# Reading substitutions in a nanobody against a bacterial PIN domain protein

The starting design is a 120-residue nanobody (VHH) set against a bacterial PIN domain-containing protein. All structures and binding effects here are computed, and none has been tested at the bench.

Target: MYSFDASSMIHAWDNYPPENKHFDSLWEWFSNKMQSKEFVISKKAFEEVSHKIPECGTWLQDNNIKIYDLTSKSILRAKDIKALLGIIEEEYTKGVGENDLFIIAIAQELGTTLVTEEGRQGVLPALKSNYKIPAVCNMASVGVENCNFLNLLK

Starting nanobody: QVKLQQSGGGLVQPGGSLRLSCAASESVSNIVAMGWYRQAPGNQRELVATIIIDIFESYADSVKGRFTISRDNAKNTVYLQMNNLEPGDTAVYYCNLLVKIGPRIHYDYWGQGTQVTVSS

Predicted starting complex, target first:
Amino acid sequence: MYSFDASSMIHAWDNYPPENKHFDSLWEWFSNKMQSKEFVISKKAFEEVSHKIPECGTWLQDNNIKIYDLTSKSILRAKDIKALLGIIEEEYTKGVGENDLFIIAIAQELGTTLVTEEGRQGVLPALKSNYKIPAVCNMASVGVENCNFLNLLK
Amino acid sequence: QVKLQQSGGGLVQPGGSLRLSCAASESVSNIVAMGWYRQAPGNQRELVATIIIDIFESYADSVKGRFTISRDNAKNTVYLQMNNLEPGDTAVYYCNLLVKIGPRIHYDYWGQGTQVTVSS
């Protein structure tokens, strides 16, 4: 089971637009995976997609993507991850933001592989608050499988 | 300027095989899809086979299991292997490269067309 962040859905929508007939089979494949609940999304990621590209949000709803909201458990998981990163109150830096923490926490709770276009950090930043989504997911205490859109298609 | 040169068509008996080739004159950056289309007399051009992002293959229902799209990046060439050909496969076959030139903006390169005729 795979869950998407906003970057991965926006990447697909912009690079392989469904109104272009060349991509009909790709978007039919997406639709089938969404209907079978193999592809899901967090409410935080869905809201970000819908805000940035309303037509993409509508397409996701029309294709019945399962949307997972925060639970008390995922809120606690996000708080724990925030603490691991040394982020105090609202002192976010160049790394993950608050919405990213919720998206990661929901993927952790569901046991999904998180699909994200955020860059992998071959050399980790000195400050953990500068970790991007893949680096946060790869922390042993977080343990969220993750890939980009290209790897999802493999 | 990029040109697509097609080869490999011709006349074949039902049940026979052909391999179509489409060679680009130079390497093309930002290719997001490669495909084969066909057009029979009196019909609209239809998609036969496509490969998206060098990974995601798709085929028209009428050719699934008989046709295979492939490529050789070293030769800038895309192929269509056609097996168990039927008279209904008779058409002009066109190769296509779809190139991304901007956000949600794409450009099509088309080959000159190759006649495939399946008849006894």
């Amino acid at each position: 089971m795979y869950s998407f962040d906003a970057s991965s859905m926006i990447h697909a929508w912009d690079n392989y637009p469904p109104e272009n007939k060349h991509f009909d089979s790709l978007w039919e494949w997406f639709s089938n995976k969404m209907q079978s609940k193999e592809f899901v999304i967090s409410k935080k990621a869905f809201e970000e997609v819908s805000h940035k590209i309303p037509e993409c949000g509508t397409w996701l709803q029309d294709n019945n993507i399962k949307i997972y909201d925060l639970t008390s458990k995922s809120i606690l998981r996000a708080k724990d991850i925030k603490a691991l990163l040394g982020i105090i109150e609202e002192e976010y830096t160049k790394g993950v933001g608050e919405n990213d923490l919720f998206i990661i926490a929901i993927a952790q709770e569901l046991g999904t592989t998180l699909v994200t276009e955020e860059g992998r950090q071959g050399v980790l930043p000195a400050l953990k608050s500068n970790y991007k989504i893949p680096a946060v997911c790869n922390m042993a205490s977080v343990g969220v499988e993750n890939c980009n859109f290209l790897n999802l298609l493999k | 300027q990029v040109k697509l040169q097609q080869s490999g068509g011709g006349l074949v008996q039902p049940g026979g095989s052909l391999r179509l080739s489409c060679a680009a004159s130079e390497s093309v950056s930002n290719i997001v899809a490669m495909g084969w289309y066909r057009q029979a007399p009196g019909n609209q051009r239809e998609l036969v086979a496509t490969i998206i992002i060098d990974i995601f293959e798709s085929y028209a229902d009428s050719v699934k299991g008989r046709f295979t799209i492939s490529r050789d990046n070293a030769k800038n060439t895309v192929y269509l292997q056609m097996n168990n050909l039927e008279p209904g496969d008779t058409a002009v076959y066109y190769c296509n490269l779809l190139v991304k030139i901007g956000p949600r903006i794409h450009y099509d390169y088309w080959g000159q067309g190759t006649q495939v005729t399946v008849s006894s």

Numbering runs sequentially along each chain rather than by an antibody scheme. The nanobody's CDR2 lays Ile52, Ile53, Ile55 and Phe56 across a largely hydrophobic target patch that includes Tyr16, Phe23, Leu26, Trp29, Leu150 and Leu153. CDR3 follows the target from Trp13 to Phe23, while framework Tyr37 reaches target His22.

Each mutant is compared with the template, meaning the best design so far.

## I53E + I55V

This CDR2 pair is predicted to stabilize the complex. Glu53 keeps isoleucine's contacts with target Tyr16 and Leu150, gives up Leu153, and adds a hydrogen bond to Tyr16. The smaller Val55 loses target Leu150 but still meets Leu153 and Lys154, and binder Ile52 now reaches Tyr16 too.

Glutamate plausibly suits this spot because its methylenes can cover nonpolar surface while its tip accepts a hydrogen bond, though either substitution could be responsible. This mutant becomes the template.

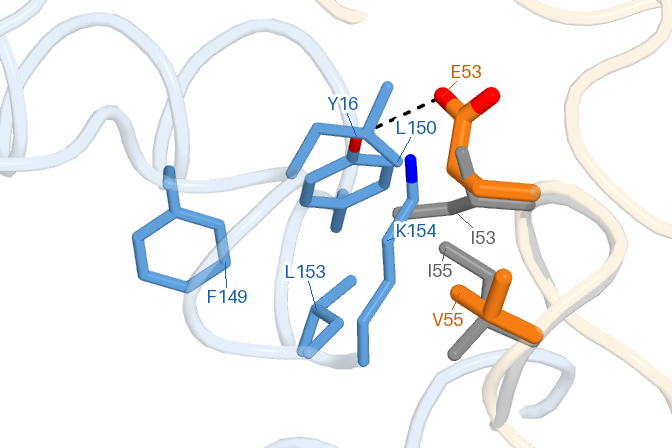
I53E + I55V near target Tyr16, Leu150, Leu153 and Lys154, with old side chains gray, new ones orange and target residues blue. Throughout, dashed lines are the polar contacts of just the one model drawn; the discussion ignores those that don't recur across predictions.

## F56W + R104L

The modeled consequence is roughly preserved binding. In CDR2, Trp56 covers target Ser25, Leu26 and Trp29 as phenylalanine does, adding Leu153 and a hydrogen bond to Ser25. In CDR3, Leu104 stays on target Asp14 but loses arginine's contacts with Trp13 and Pro17 and its salt bridge to Glu19. A gain may offset a loss, or both may matter little. The template stays.

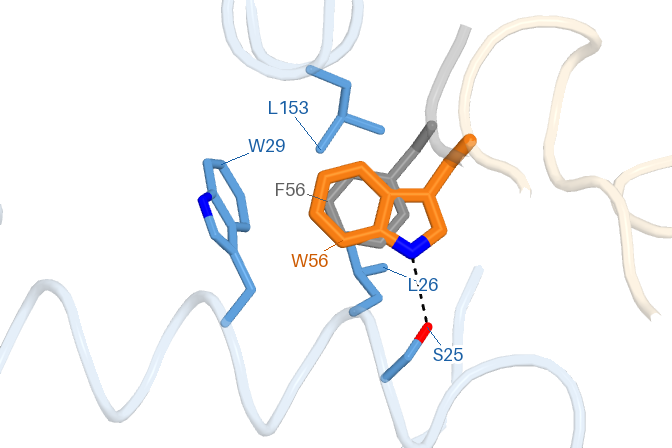
F56W beside target Ser25, Leu26, Trp29 and Leu153.

## F56D + R104A

Predicted binding goes sharply downward. The mutant cannot be placed reliably on the target, so there are no new contacts to read. Aspartate would put a charge where a ring meets target Leu26 and Trp29, and alanine cannot reach Glu19. Since leucine also lacks that salt bridge, Asp56 is the likelier culprit.

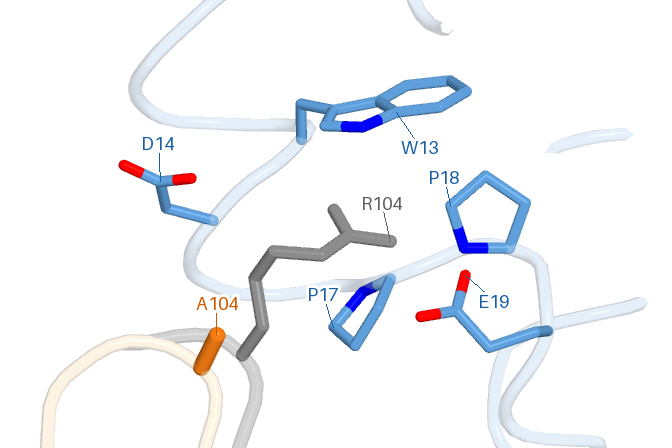
R104A, laid onto the template's pose, near target Trp13, Asp14, Pro17 and Glu19.

## E53P + S58G

On this prediction, binding would be much weaker. Pro53 makes no lasting contact, abandoning target Tyr16 and Leu150, and binder Val55 slips off Lys154. Also in CDR2, Gly58 only grazes target Ser25, to which serine forms a hydrogen bond. Proline's constrained backbone may distort the loop, but this mutant alone cannot apportion the loss.

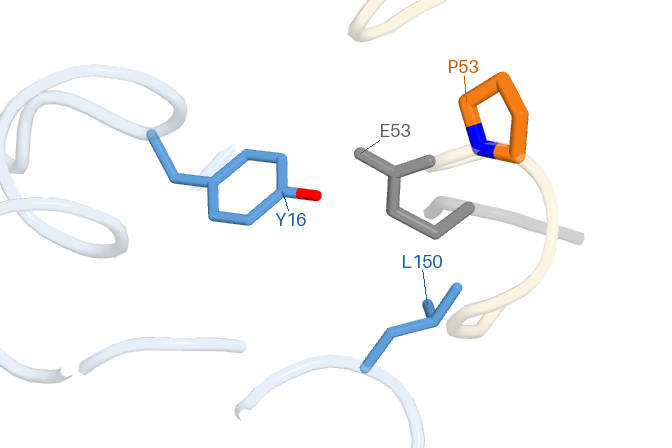
E53P next to target Tyr16 and Leu150.

## L98F + R104H

These CDR3 substitutions leave predicted affinity about unchanged. Phe98 keeps leucine's contacts with target His22 and Phe23 and extends to Pro17 and Asn20. His104 hydrogen-bonds to target Asp14 but gives up Trp13, Pro17 and Glu19. Again a larger ring accompanies the loss of arginine, with no net benefit, so the template stays.

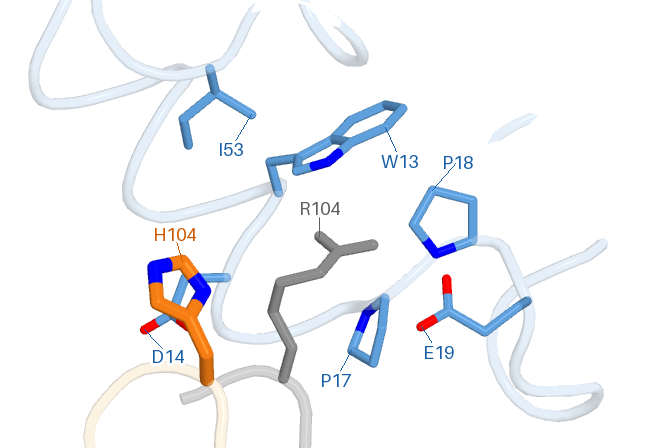
R104H near target Trp13, Asp14, Pro17 and Glu19.

## F56I + R104N

The complex is predicted to be less stable. Ile56 touches only target Leu153, leaving Ser25, Leu26 and Trp29, while Asn104 retains just a backbone hydrogen bond to Asp14. Hydrophobicity alone seems insufficient at 56, where a branched side chain lacks a ring's reach.

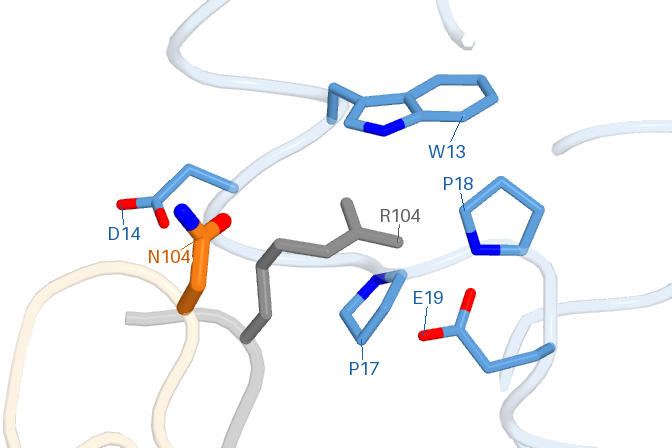
R104N near target Trp13, Asp14, Pro17 and Glu19.

## F56I + L98V

The expected consequence is weakened binding. Ile56 again reaches only target Leu153, and the shorter Val98 keeps His22 but loses Phe23. Binder Arg104 is present this time, so the shared loss of Phe56 looks suspect, although Val98 may contribute.

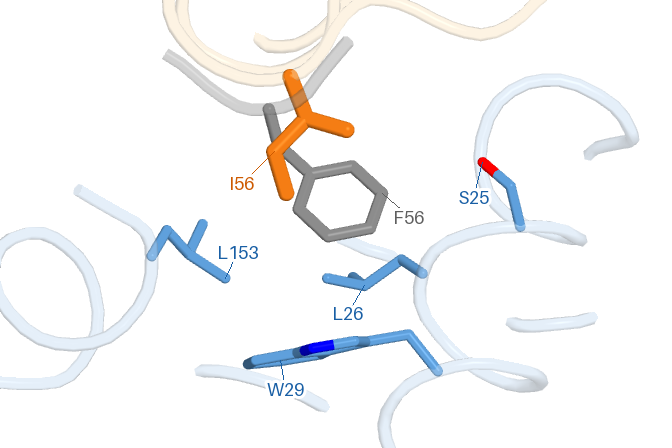
F56I beside target Ser25, Leu26, Trp29 and Leu153.

## D54G + S58G

With these CDR2 substitutions, predicted binding moves upward. Position 54 has no lasting target contact before or after, and Gly58 gives up the hydrogen bond to target Ser25. Binder Ala33 and Leu47 settle against target His22, Leu47 also meeting Lys21, while binder Tyr37 and Asp108 lose their hydrogen bonds to His22.

The contacts don't really explain the gain, since similar shifts appear in poorer mutants. Glycine may let the loop adopt a more comfortable shape. Both substitutions join the template, which also makes proline the likelier problem in E53P + S58G.

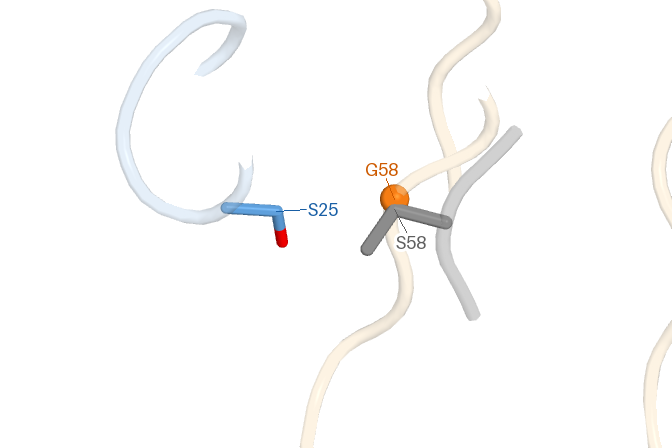
S58G next to target Ser25.

## N96K + L98D

The model has this CDR3 pair binding more weakly. Lys96 rests against target His22 without asparagine's hydrogen bond. Asp98 hydrogen-bonds to target Asn20 but leaves His22 and Phe23. A charged group is probably a poor replacement for leucine against those rings, though both substitutions give something up.

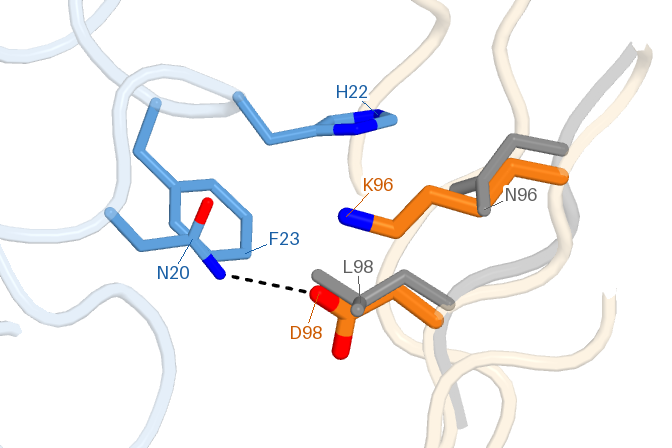
N96K + L98D near target Asn20, His22 and Phe23.

## I52V + E53L

This pair lowers predicted affinity a great deal. Val52 keeps target Phe23 but loses Tyr16 and Leu26. Leu53 touches target Tyr16 and Leu153, forfeiting the hydrogen bond and Leu150. Binder Val55 also comes away from Leu153 and Lys154, suggesting that these modest changes unseat more of CDR2.

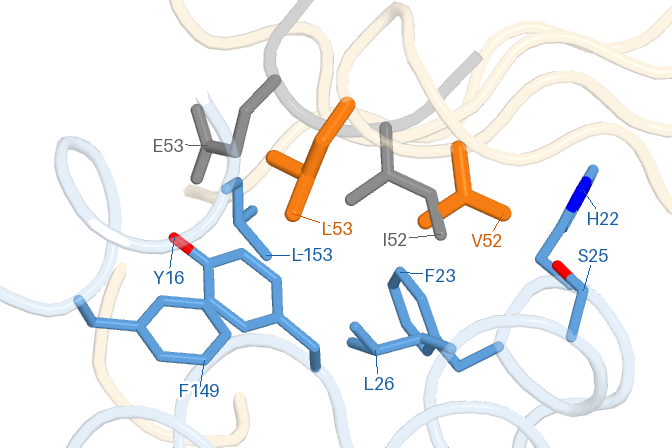
I52V + E53L near target Tyr16, Phe23, Leu26 and Leu153.

## M34H + E53Y

In the model, these substitutions destabilize the complex. CDR1 position 34 only brushes target His22 with either side chain. Tyr53 still meets target Tyr16 and Leu150, but without the hydrogen bond, and binder Val55 loses Leu153. The ring may crowd CDR2; histidine could also disturb the nanobody's core, where position 34 usually points.

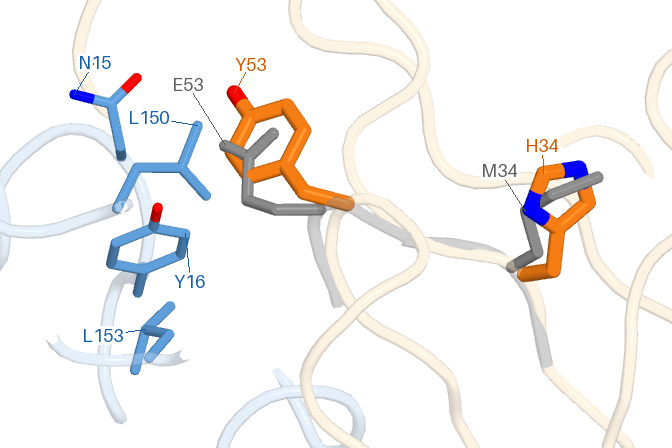
M34H + E53Y, with target Asn15, Tyr16, Leu150 and Leu153.

## E53P + P103L

The predicted result is greatly weakened binding. Pro53 again loses target Tyr16 and Leu150. In CDR3, Leu103 makes fuller contact with target Asp14 than proline does, and binder Arg104 gains a salt bridge to it, but these additions apparently cannot compensate.

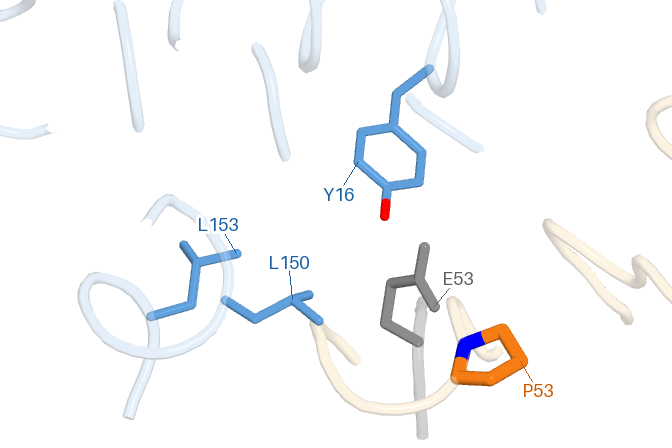
E53P near target Tyr16, Leu150 and Leu153.

## I52M + E53Y

The computed direction for binding is steeply downward. Yet Met52 retains target Tyr16, Phe23 and Leu26, and Tyr53 keeps Leu150 and Tyr16, hydrogen bond included. Binder Val55 loses Leu153, but the contacts hardly account for so large a drop. A hydrogen bond from 53 is evidently not enough, and side-chain shape may matter too.

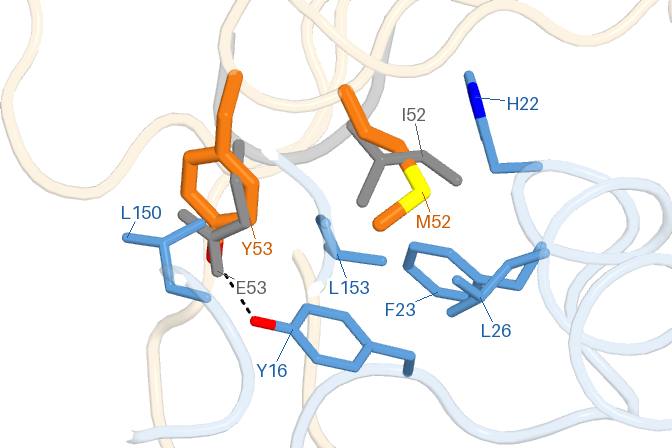
I52M + E53Y near target Tyr16, Phe23, Leu26 and Leu150.

## E53P + G58S

Binding is expected to be much weaker. The restored Ser58 only skims target Ser25, as glycine does, without recovering its hydrogen bond. Pro53 is again disengaged, while binder Val55 loses Lys154 and Phe56 loses Trp29. Proline at 53 accompanies a large drop whatever its partner, making it the probable cause.

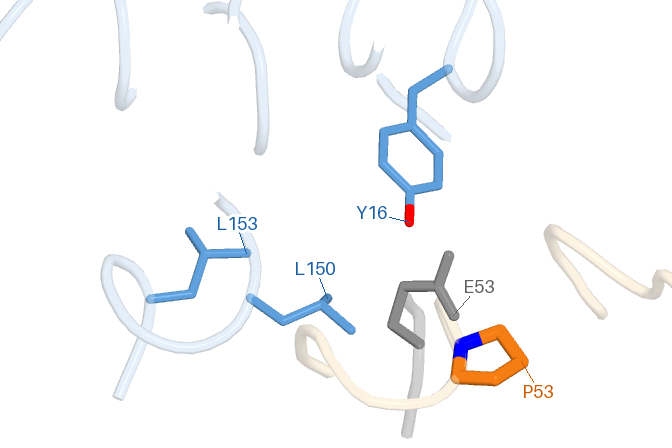
E53P beside target Tyr16, Leu150 and Leu153.

## F56L + G58E

This pair cuts modeled affinity sharply. Leu56 keeps only target Leu26, losing Ser25, Trp29 and Leu153. Glu58 leans on Ser25, but binder Ala33 and Leu47 leave His22. The result fits a need for a ring at 56, although glutamate may add its own penalty.

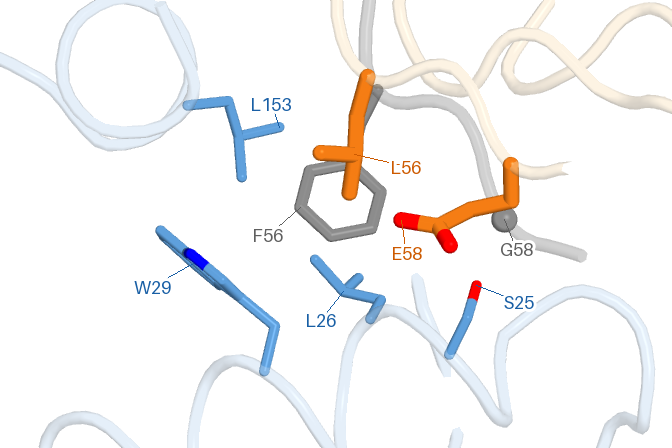
F56L + G58E near target Ser25, Leu26, Trp29 and Leu153.

## What this target wants from a binder

The best design is I53E + D54G + I55V + S58G. It has a confidently modeled interface and is predicted to bind far better than the start.

Final nanobody: QVKLQQSGGGLVQPGGSLRLSCAASESVSNIVAMGWYRQAPGNQRELVATIIEGVFEGYADSVKGRFTISRDNAKNTVYLQMNNLEPGDTAVYYCNLLVKIGPRIHYDYWGQGTQVTVSS

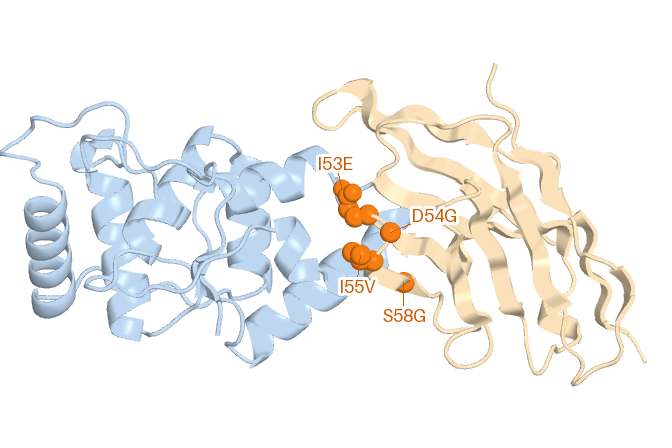
The final complex, with the target pale blue, the binder pale orange and the substituted side chains as orange spheres.

The predictions favor a closely fitted CDR2: Ile52 against target Tyr16, Phe23 and Leu26, Glu53 hydrogen-bonded to Tyr16, compact Val55 by Leu153 and Lys154, and an aromatic at 56 over Leu26 and Trp29. Glycines at 54 and 58 are favored as a pair.

In CDR3, they favor keeping Asn96 to hydrogen-bond with target His22, and leucine or phenylalanine at 98 against His22 and Phe23. Arg104 makes extensive contacts but appears replaceable, at least alongside a larger ring at 56 or 98.

Avoid proline at 53 and non-aromatic residues at 56. Be wary of changing Ile52, putting leucine or tyrosine at 53, or introducing charges at 96 and 98. Every substitution was tried in a pair, so these individual preferences remain inferences.